The binder covered a largely helical surface of an SRPBCC family protein from Marinobacter, where aliphatic and aromatic side chains were bordered by loops and charged residues. All structures and changes in binding described here came from computation, not experiment.

Target sequence: MKVVNEWGALVWRDDVVEVGLQRRLEHPRGRVWAMLTESAELAQWLAPGKLEGGQGGRARIDFGNSGRPIDSIIRVWQPPAQLAYSWSAGSETERPLRWHLAECGDTCTDLSLTLQLPDDDLLAIACAGWDAHLEMLAAALEGIAIHFPRDRFQQARSAFSAMRGLALAPRATANTGG

Starting minibinder, 63 residues: NDDDEYDFYDRDGRRMTAKELEEFMEEVARDFKEEKGGKASPEMMERARELLAEFLMGFYYPV

Co-folded model of the target and the binder:
Amino acid sequence: MKVVNEWGALVWRDDVVEVGLQRRLEHPRGRVWAMLTESAELAQWLAPGKLEGGQGGRARIDFGNSGRPIDSIIRVWQPPAQLAYSWSAGSETERPLRWHLAECGDTCTDLSLTLQLPDDDLLAIACAGWDAHLEMLAAALEGIAIHFPRDRFQQARSAFSAMRGLALAPRATANTGG
Amino acid sequence: NDDDEYDFYDRDGRRMTAKELEEFMEEVARDFKEEKGGKASPEMMERARELLAEFLMGFYYPV
């Protein structure tokens, strides 16, 4: 099962949903790569963290008192194009998170984020959280520090909730295998 | 004025204060509960607040 629109893509697999989010950023890949990998840059749009570069290096992102830190191993390190590690805390079940950066011109980058989330009533909140952080990433690339985009978050949450609702509804297309 | 001013590293705008963060989290939680027709269990509401905190807390307490 797959639902795709301007907000992103949701793909149902077994017991998880594969989420795809994307942005077209008017910045070179090297700048965008730095936003994903350097500690000072991560803190501007996501959270304090450190990626010890190279395959096999440690990826740690700390959300403060309210969350367990992300603490995992970098599985893919192909600067300036591909970065992958698990979005998980310590010994938890691995949850693959993957960034992919493609050039759309000398000063243009197509960013793709792929991750896996549980298929439950909280899916839309998580998707909206990532959407909001991608808005903050885009602003930080412009040198602008913005507040967490509350109105956008709620709009995204409604949209992803509707996308999940489409997947739960009975359909004539169930026999397409998709 | 008793606990709300954490404006470290803010040159052109400011991160949410703890009070602003809590207010927004409550707004989202209320809307989520309404969407479930008031049928969201206390456990589900707790999980929703934990998830919101994960996405939001990284931006109001620069250490």
């Amino acid at each position: 099962m797959k639902v795709v629109n301007e907000w992103g893509a949701l793909v149902w697999r077994d017991d998880v949903v594969e989420v795809g989010l994307q942005r077209r950023l008017e910045h070179p890949r090297g700048r965008v790569w730095a936003m994903l990998t350097e500690s000072a840059e991560l803190a501007q749009w996501l959270a304090p963290g450190k990626l010890e570069g190279g395959q096999g290096g440690r990826a740690r992102i700390d959300f403060g008192n309210s969350g367990r830190p992300i603490d995992s191993i970098i599985r893919v390190w192909q600067p300036p194009a591909q970065l992958a590690y698990s979005w998980s805390a310590g010994s938890e079940t691995e949850r693959p998170l993957r960034w992919h950066l493609a050039e759309c011109g000398d000063t243009c980058t197509d960013l793709s984020l792929t991750l896996q989330l549980p298929d439950d009533d909280l899916l839309a909140i998580a998707c909206a959280g990532w959407d909001a952080h991608l808005e903050m990433l885009a602003a930080a690339l412009e040198g602008i520090a913005i507040h967490f985009p509350r109105d956008r978050f709620q709009q995204a949450r409604s949209a992803f909730s509707a996308m999940r609702g489409l997947a739960l509804a009975p359909r004539a297309t169930a026999n397409t295998g998709g | 004025n008793d606990d709300d001013e954490y404006d470290f590293y803010d040159r052109d705008g400011r991160r949410m204060t703890a009070k602003e963060l809590e207010e927004f989290m409550e707004e989202v939680a209320r809307d989520f509960k309404e969407e479930k027709g008031g049928k969201a269990s206390p456990e589900m509401m707790e999980r929703a607040r934990e998830l919101l905190a994960e996405f939001l807390m990284g931006f109001y307490y620069p250490v």

In the starting design, F24, V28 and F32 of the binder's first helix covered target residues including I125, F148 and F153, while binder E35 and K36 formed salt bridges with target R157 and D121, respectively. The second helix set F55 against target A126, G129, W130 and H133. The binder's second strand and C-terminal loop completed the interface. Each mutant was built on, and compared with, the best design up to that point, termed the reference.

M16V/E54Q sent computed binding up sharply. In the second helix, binder E54 had only grazed target F63, S66 and G67, whereas Q54 rested against F63 and formed a backbone-to-backbone hydrogen bond with S66. On the second strand, binder V16 met target H147 in place of F148 and R150. Removing a charge may have let the helix settle against the target loop, but neither mutation was tested alone. This mutant became the reference.

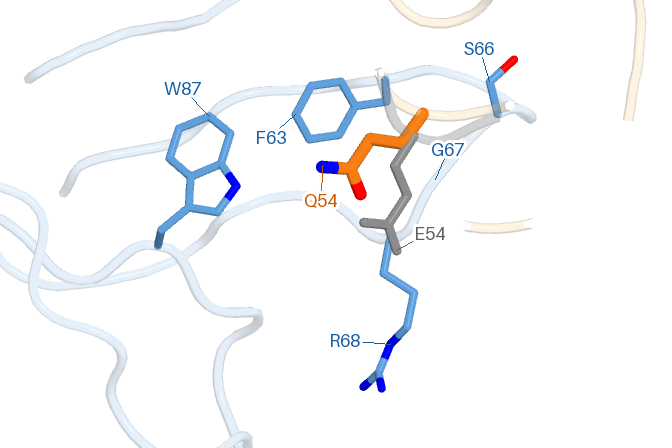
Binder E54Q beside target F63, S66, G67, R68 and W87, with the old side chain gray, the new one orange and the target residues blue. The close-ups each come from a single predicted structure, whose polar contacts are dashed; the text goes by what most predictions agree on, which may be fewer bonds.

With Q54Y/F59M, computed binding went down steeply, and the mutant was discarded. Binder Y54 still reached target F63 but lost the hydrogen bond to S66. In the C-terminal loop, binder M59 kept the phenylalanine's contacts with target Q44, W45, L46 and M136, but not H133. Either loss could have contributed.

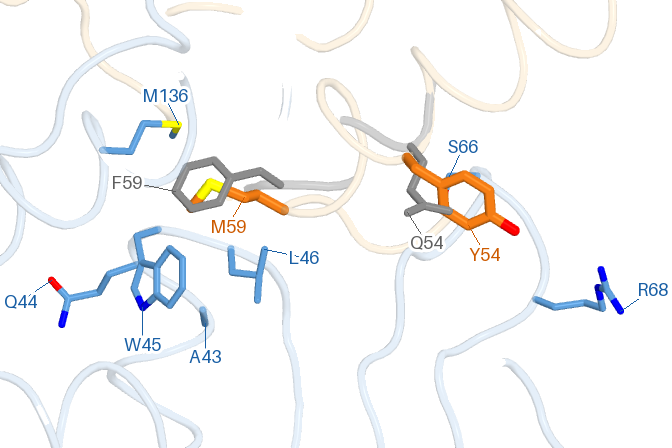
Binder F59M and Q54Y with target A43, Q44, W45, L46, S66, R68 and M136.

R14L/A48V raised computed binding. On the second strand, binder R14 had no lasting contact in the reference, while L14 lay against target H147. In the second helix, V48 engaged target L122 and I125, which alanine had scarcely reached. Both mutations added nonpolar contact, a plausible source of the gain, and both were carried forward.

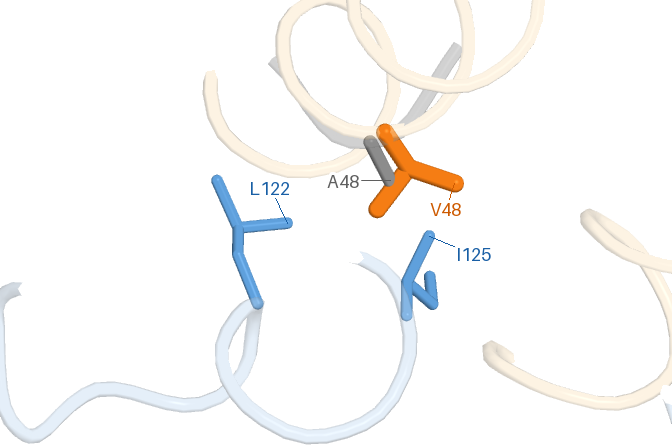
Binder A48V next to target L122 and I125.

For R11H/E20I/F24M, computed binding went down. On the first strand, binder R11 had hydrogen-bonded to the backbone of target A43 and Q44, and the shorter histidine made no persistent contact. In the first helix, I20 leaned on target R150, and M24 exchanged target Q154 for F148. New salt bridges from binder E23 and E27 to target R150 apparently did not offset the losses, and the reference stood.

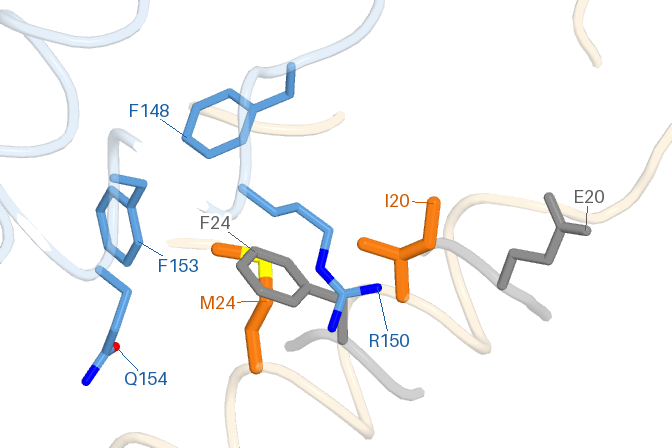
Binder F24M and E20I with target F148, R150, F153 and Q154.

V28L/F32H brought computed binding far down and was rejected. In the reference's first helix, V28 had contacted target F153 and R157, and F32 target D121 and I125. The mutant could not be placed reliably on the target, so its contacts were unknown. Crowding by leucine, or a more polar ring beside target I125, remained only possibilities.

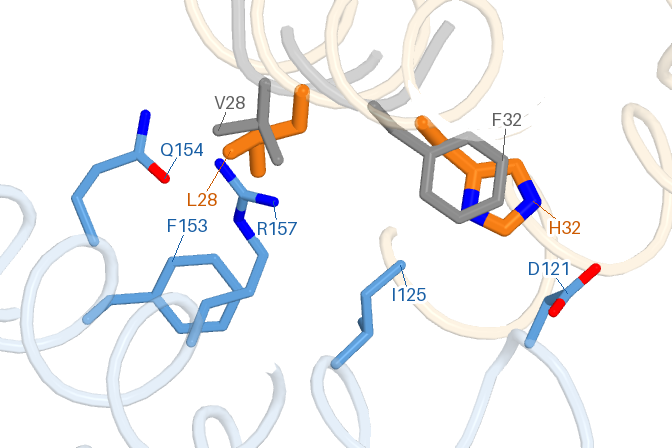
Binder V28L and F32H with target D121, I125, F153, Q154 and R157.

L51E/L56V/Y61R moved computed binding up. In the C-terminal loop, binder Y61 had merely brushed target S66. The arginine lay along target P48 and F63 and engaged D62 through both a salt bridge and a hydrogen bond to its backbone. In the second helix, V56 retained target F148, while E51 gave up most of leucine's contact with target I125 and A126. Arginine's long, charged side chain was the likeliest source of the gain, although it was not isolated. All three mutations entered the reference.

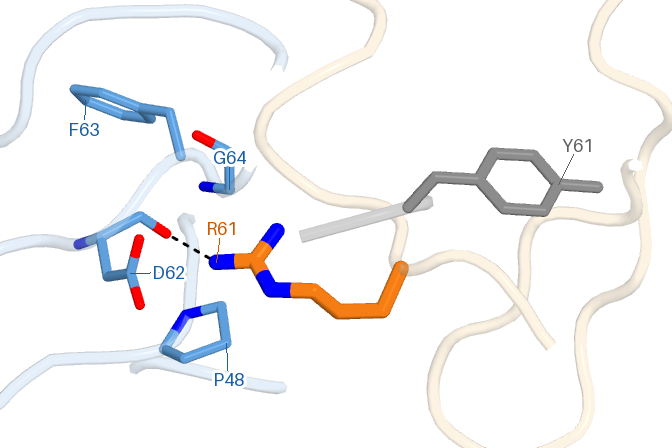
Binder Y61R beside target P48, D62, F63 and G64.

With L14M/F24L, computed binding fell a long way, and neither mutation was kept. Binder M14 held target H147 but lost A145 and I146, which leucine had reached in this reference. Binder L24 kept target F148 and R150 but no longer extended to F153 and Q154. Together with the earlier F24M mutant, this suggested that the site suited a broad aromatic ring.

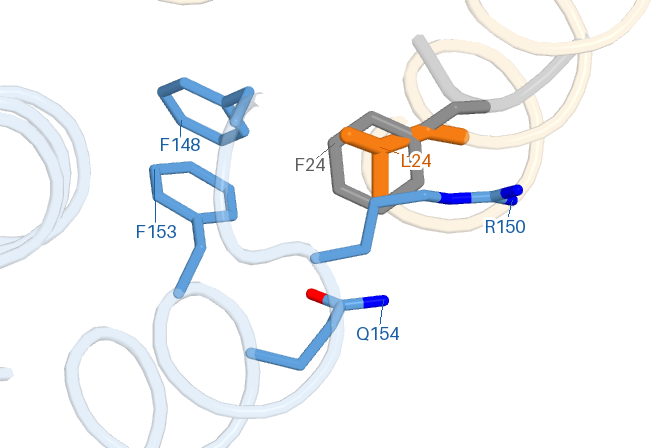
Binder F24L with target F148, R150, F153 and Q154.

E27K/M57T/G58A drove computed binding down sharply and was set aside. The original residues made only glancing contacts: binder E27 with target Q154, and binder M57 and G58 with the target loop around S66. No dependable bound arrangement emerged, so contacts could not explain the drop. Position 58, in the second helix, may have lacked room for a side chain.

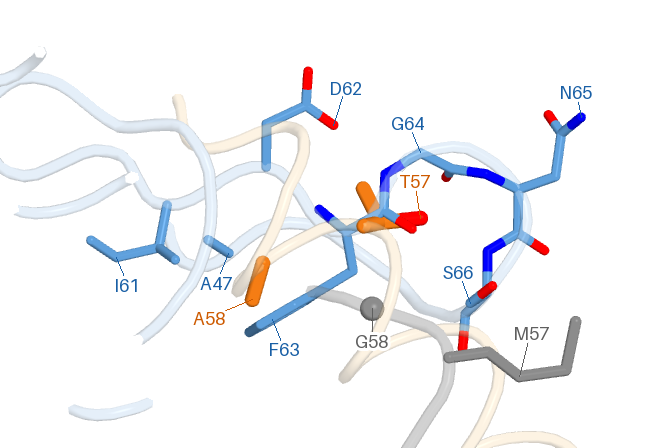
Binder G58A and M57T, with the mutant laid onto the reference pose, near target A47 and I61 through S66.

D31E/F59Q left computed binding about level. In the first helix, E31 preserved the hydrogen bond to target Q154 and added a salt bridge to R157. Binder Q59 kept target M136 but lost Q44, W45 and L46. These effects may have cancelled, or each may have been small. The reference was retained.

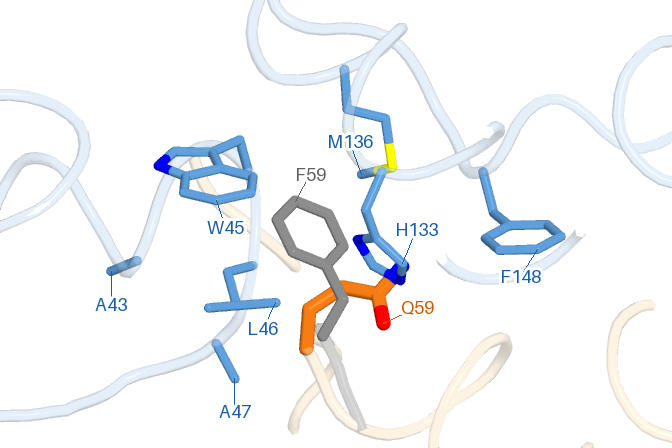
Binder F59Q with target A43, W45, L46, A47, H133, M136 and F148.

For D12Q/F59Q, computed binding hardly moved, and the mutant was not adopted. Binder loop position 12 had no stable contact with either residue. Q59 only skimmed the area that phenylalanine had covered, while binder F8 picked up target Q44 and M136, and binder Y9 met target A43. The ring at position 59 thus appeared dispensable, perhaps because other contacts compensated.

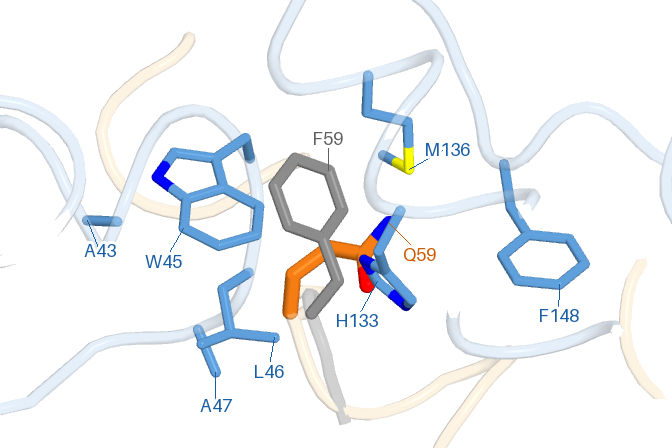
Binder F59Q among target residues including W45, L46, H133, M136 and F148.

L14T/V56I produced no clear shift in computed binding, so the reference stayed. Binder T14 gave up target A145 and I146 and only grazed H147, while binder I56 met target F148 as valine had. A new hydrogen bond from binder R11 to the backbone of target G143 may have compensated, or the leucine's contacts may have mattered little.

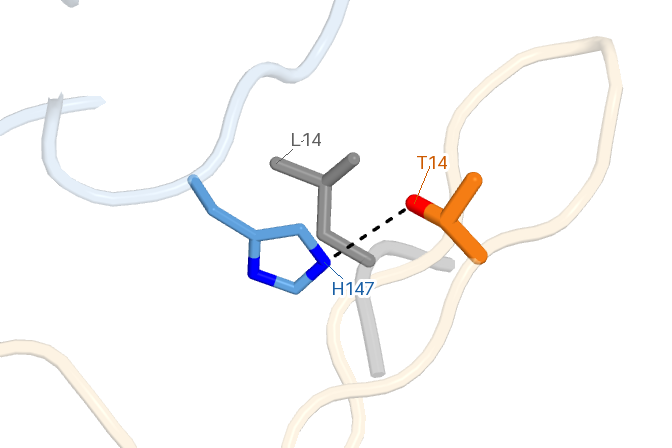
Binder L14T beside target H147, with the old binder laid onto the new pose.

With G58F/Y60K, computed binding went far down, and both mutations were dropped. Binder F58 contacted target M136, whereas glycine had sat close to the target loops bearing P48 and F63. In the C-terminal loop, Y60 had rested on target H147 and hydrogen-bonded to it and to the backbone of F148; lysine kept none of this. Loss of that anchor, added bulk at position 58, or both could account for the decline.

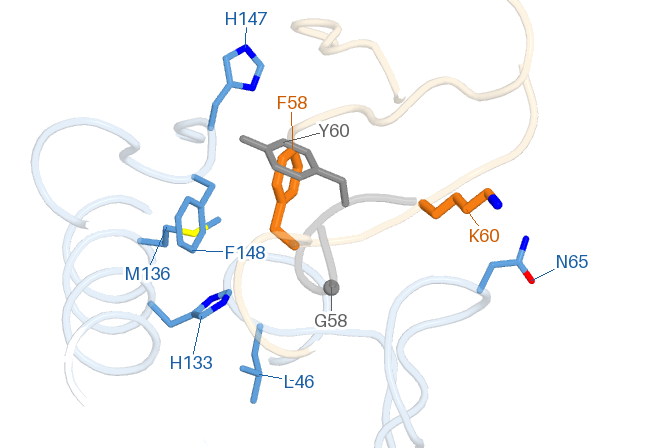
Binder G58F and Y60K with target L46, N65, H133, M136, H147 and F148, the old binder laid onto the new pose.

D7V/E50A/M57L left computed binding essentially unchanged and was not carried forward. Binder loop position 7 had no consistent contact before or after, and second-helix positions 50 and 57 stayed in marginal contact with target S66. Their peripheral location probably explained the tolerance.

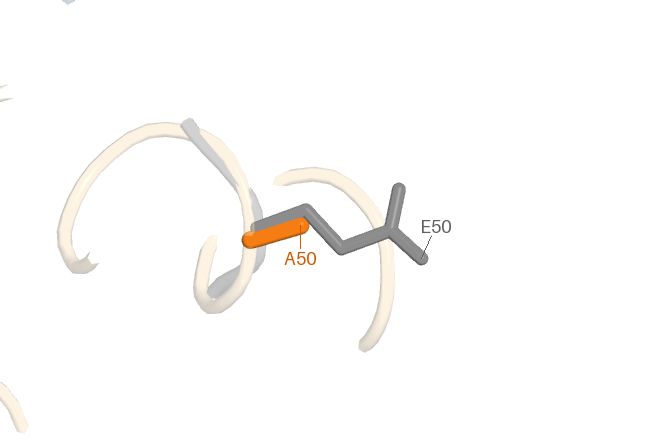
Binder E50A, with no target residue close enough to be drawn.

V16N/V48E lowered computed binding greatly, leaving the reference in place. Binder N16 lost the valine's contact with target H147. Binder E48 still lay against target L122 and I125, but placed a carboxylate beside nonpolar side chains, where shedding water was probably costly. Binder F32 also lost target I125.

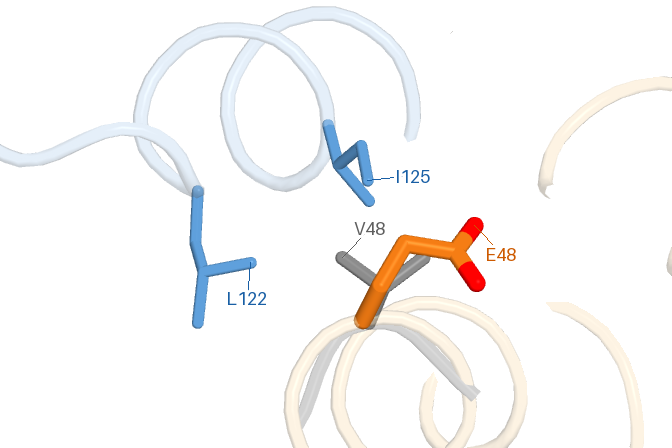
Binder V48E next to target L122 and I125.

After E35D/V48I/F59L, computed binding held roughly steady, and the reference was kept. Binder D35 maintained the salt bridge to target R157, and binder I48 still covered target L122 and I125, each conserving its site's chemistry. Binder L59 retained only target M136, again suggesting that the phenylalanine's wider contacts were not essential.

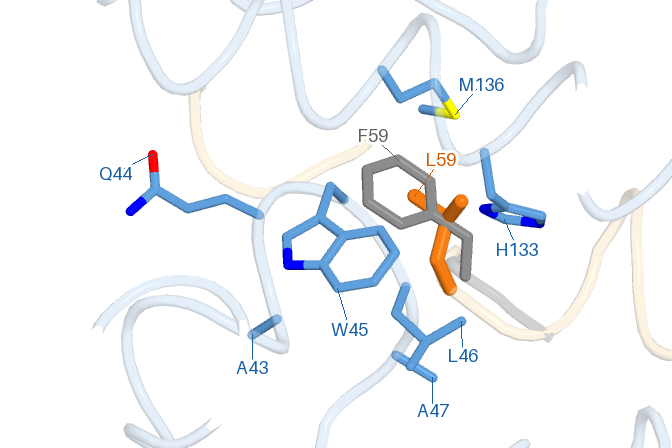
Binder F59L with target A43, Q44, W45, L46, A47, H133 and M136.

The best design overall carried R14L/M16V/A48V/L51E/E54Q/L56V/Y61R. Its computed binding was far above that of the start, and its interface was predicted with confidence.

Final sequence: NDDDEYDFYDRDGLRVTAKELEEFMEEVARDFKEEKGGKASPEMMERVREELAQFVMGFYRPV

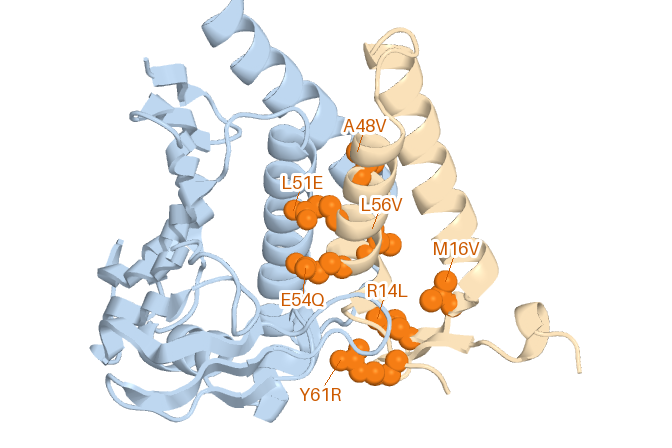
The whole final complex, with the target pale blue, the binder pale orange and side chains that differ from the start as orange spheres.

Because every mutant combined several mutations, preferences at single positions remained inferences. The predictions favored a nonpolar centre: aromatic F24 against target F148 and F153, compact V28 and aromatic F32 further along the binder's first helix, and valine or isoleucine at binder position 48 against target L122 and I125. Binder F55, never varied, covered target W130. Around this centre they favored V16 and Y60 at target H147, neutral Q54 at target F63 and S66, R61 paired with target D62, and an acid at binder position 35 facing target R157. Binder positions 56 and 59 tolerated some variation. The changes to avoid were those found in mutants with lower computed binding, chiefly loss of the binder's rings at 24 and 60, histidine at 32, a charge at 48, tyrosine at 54, and alanine or phenylalanine in place of G58.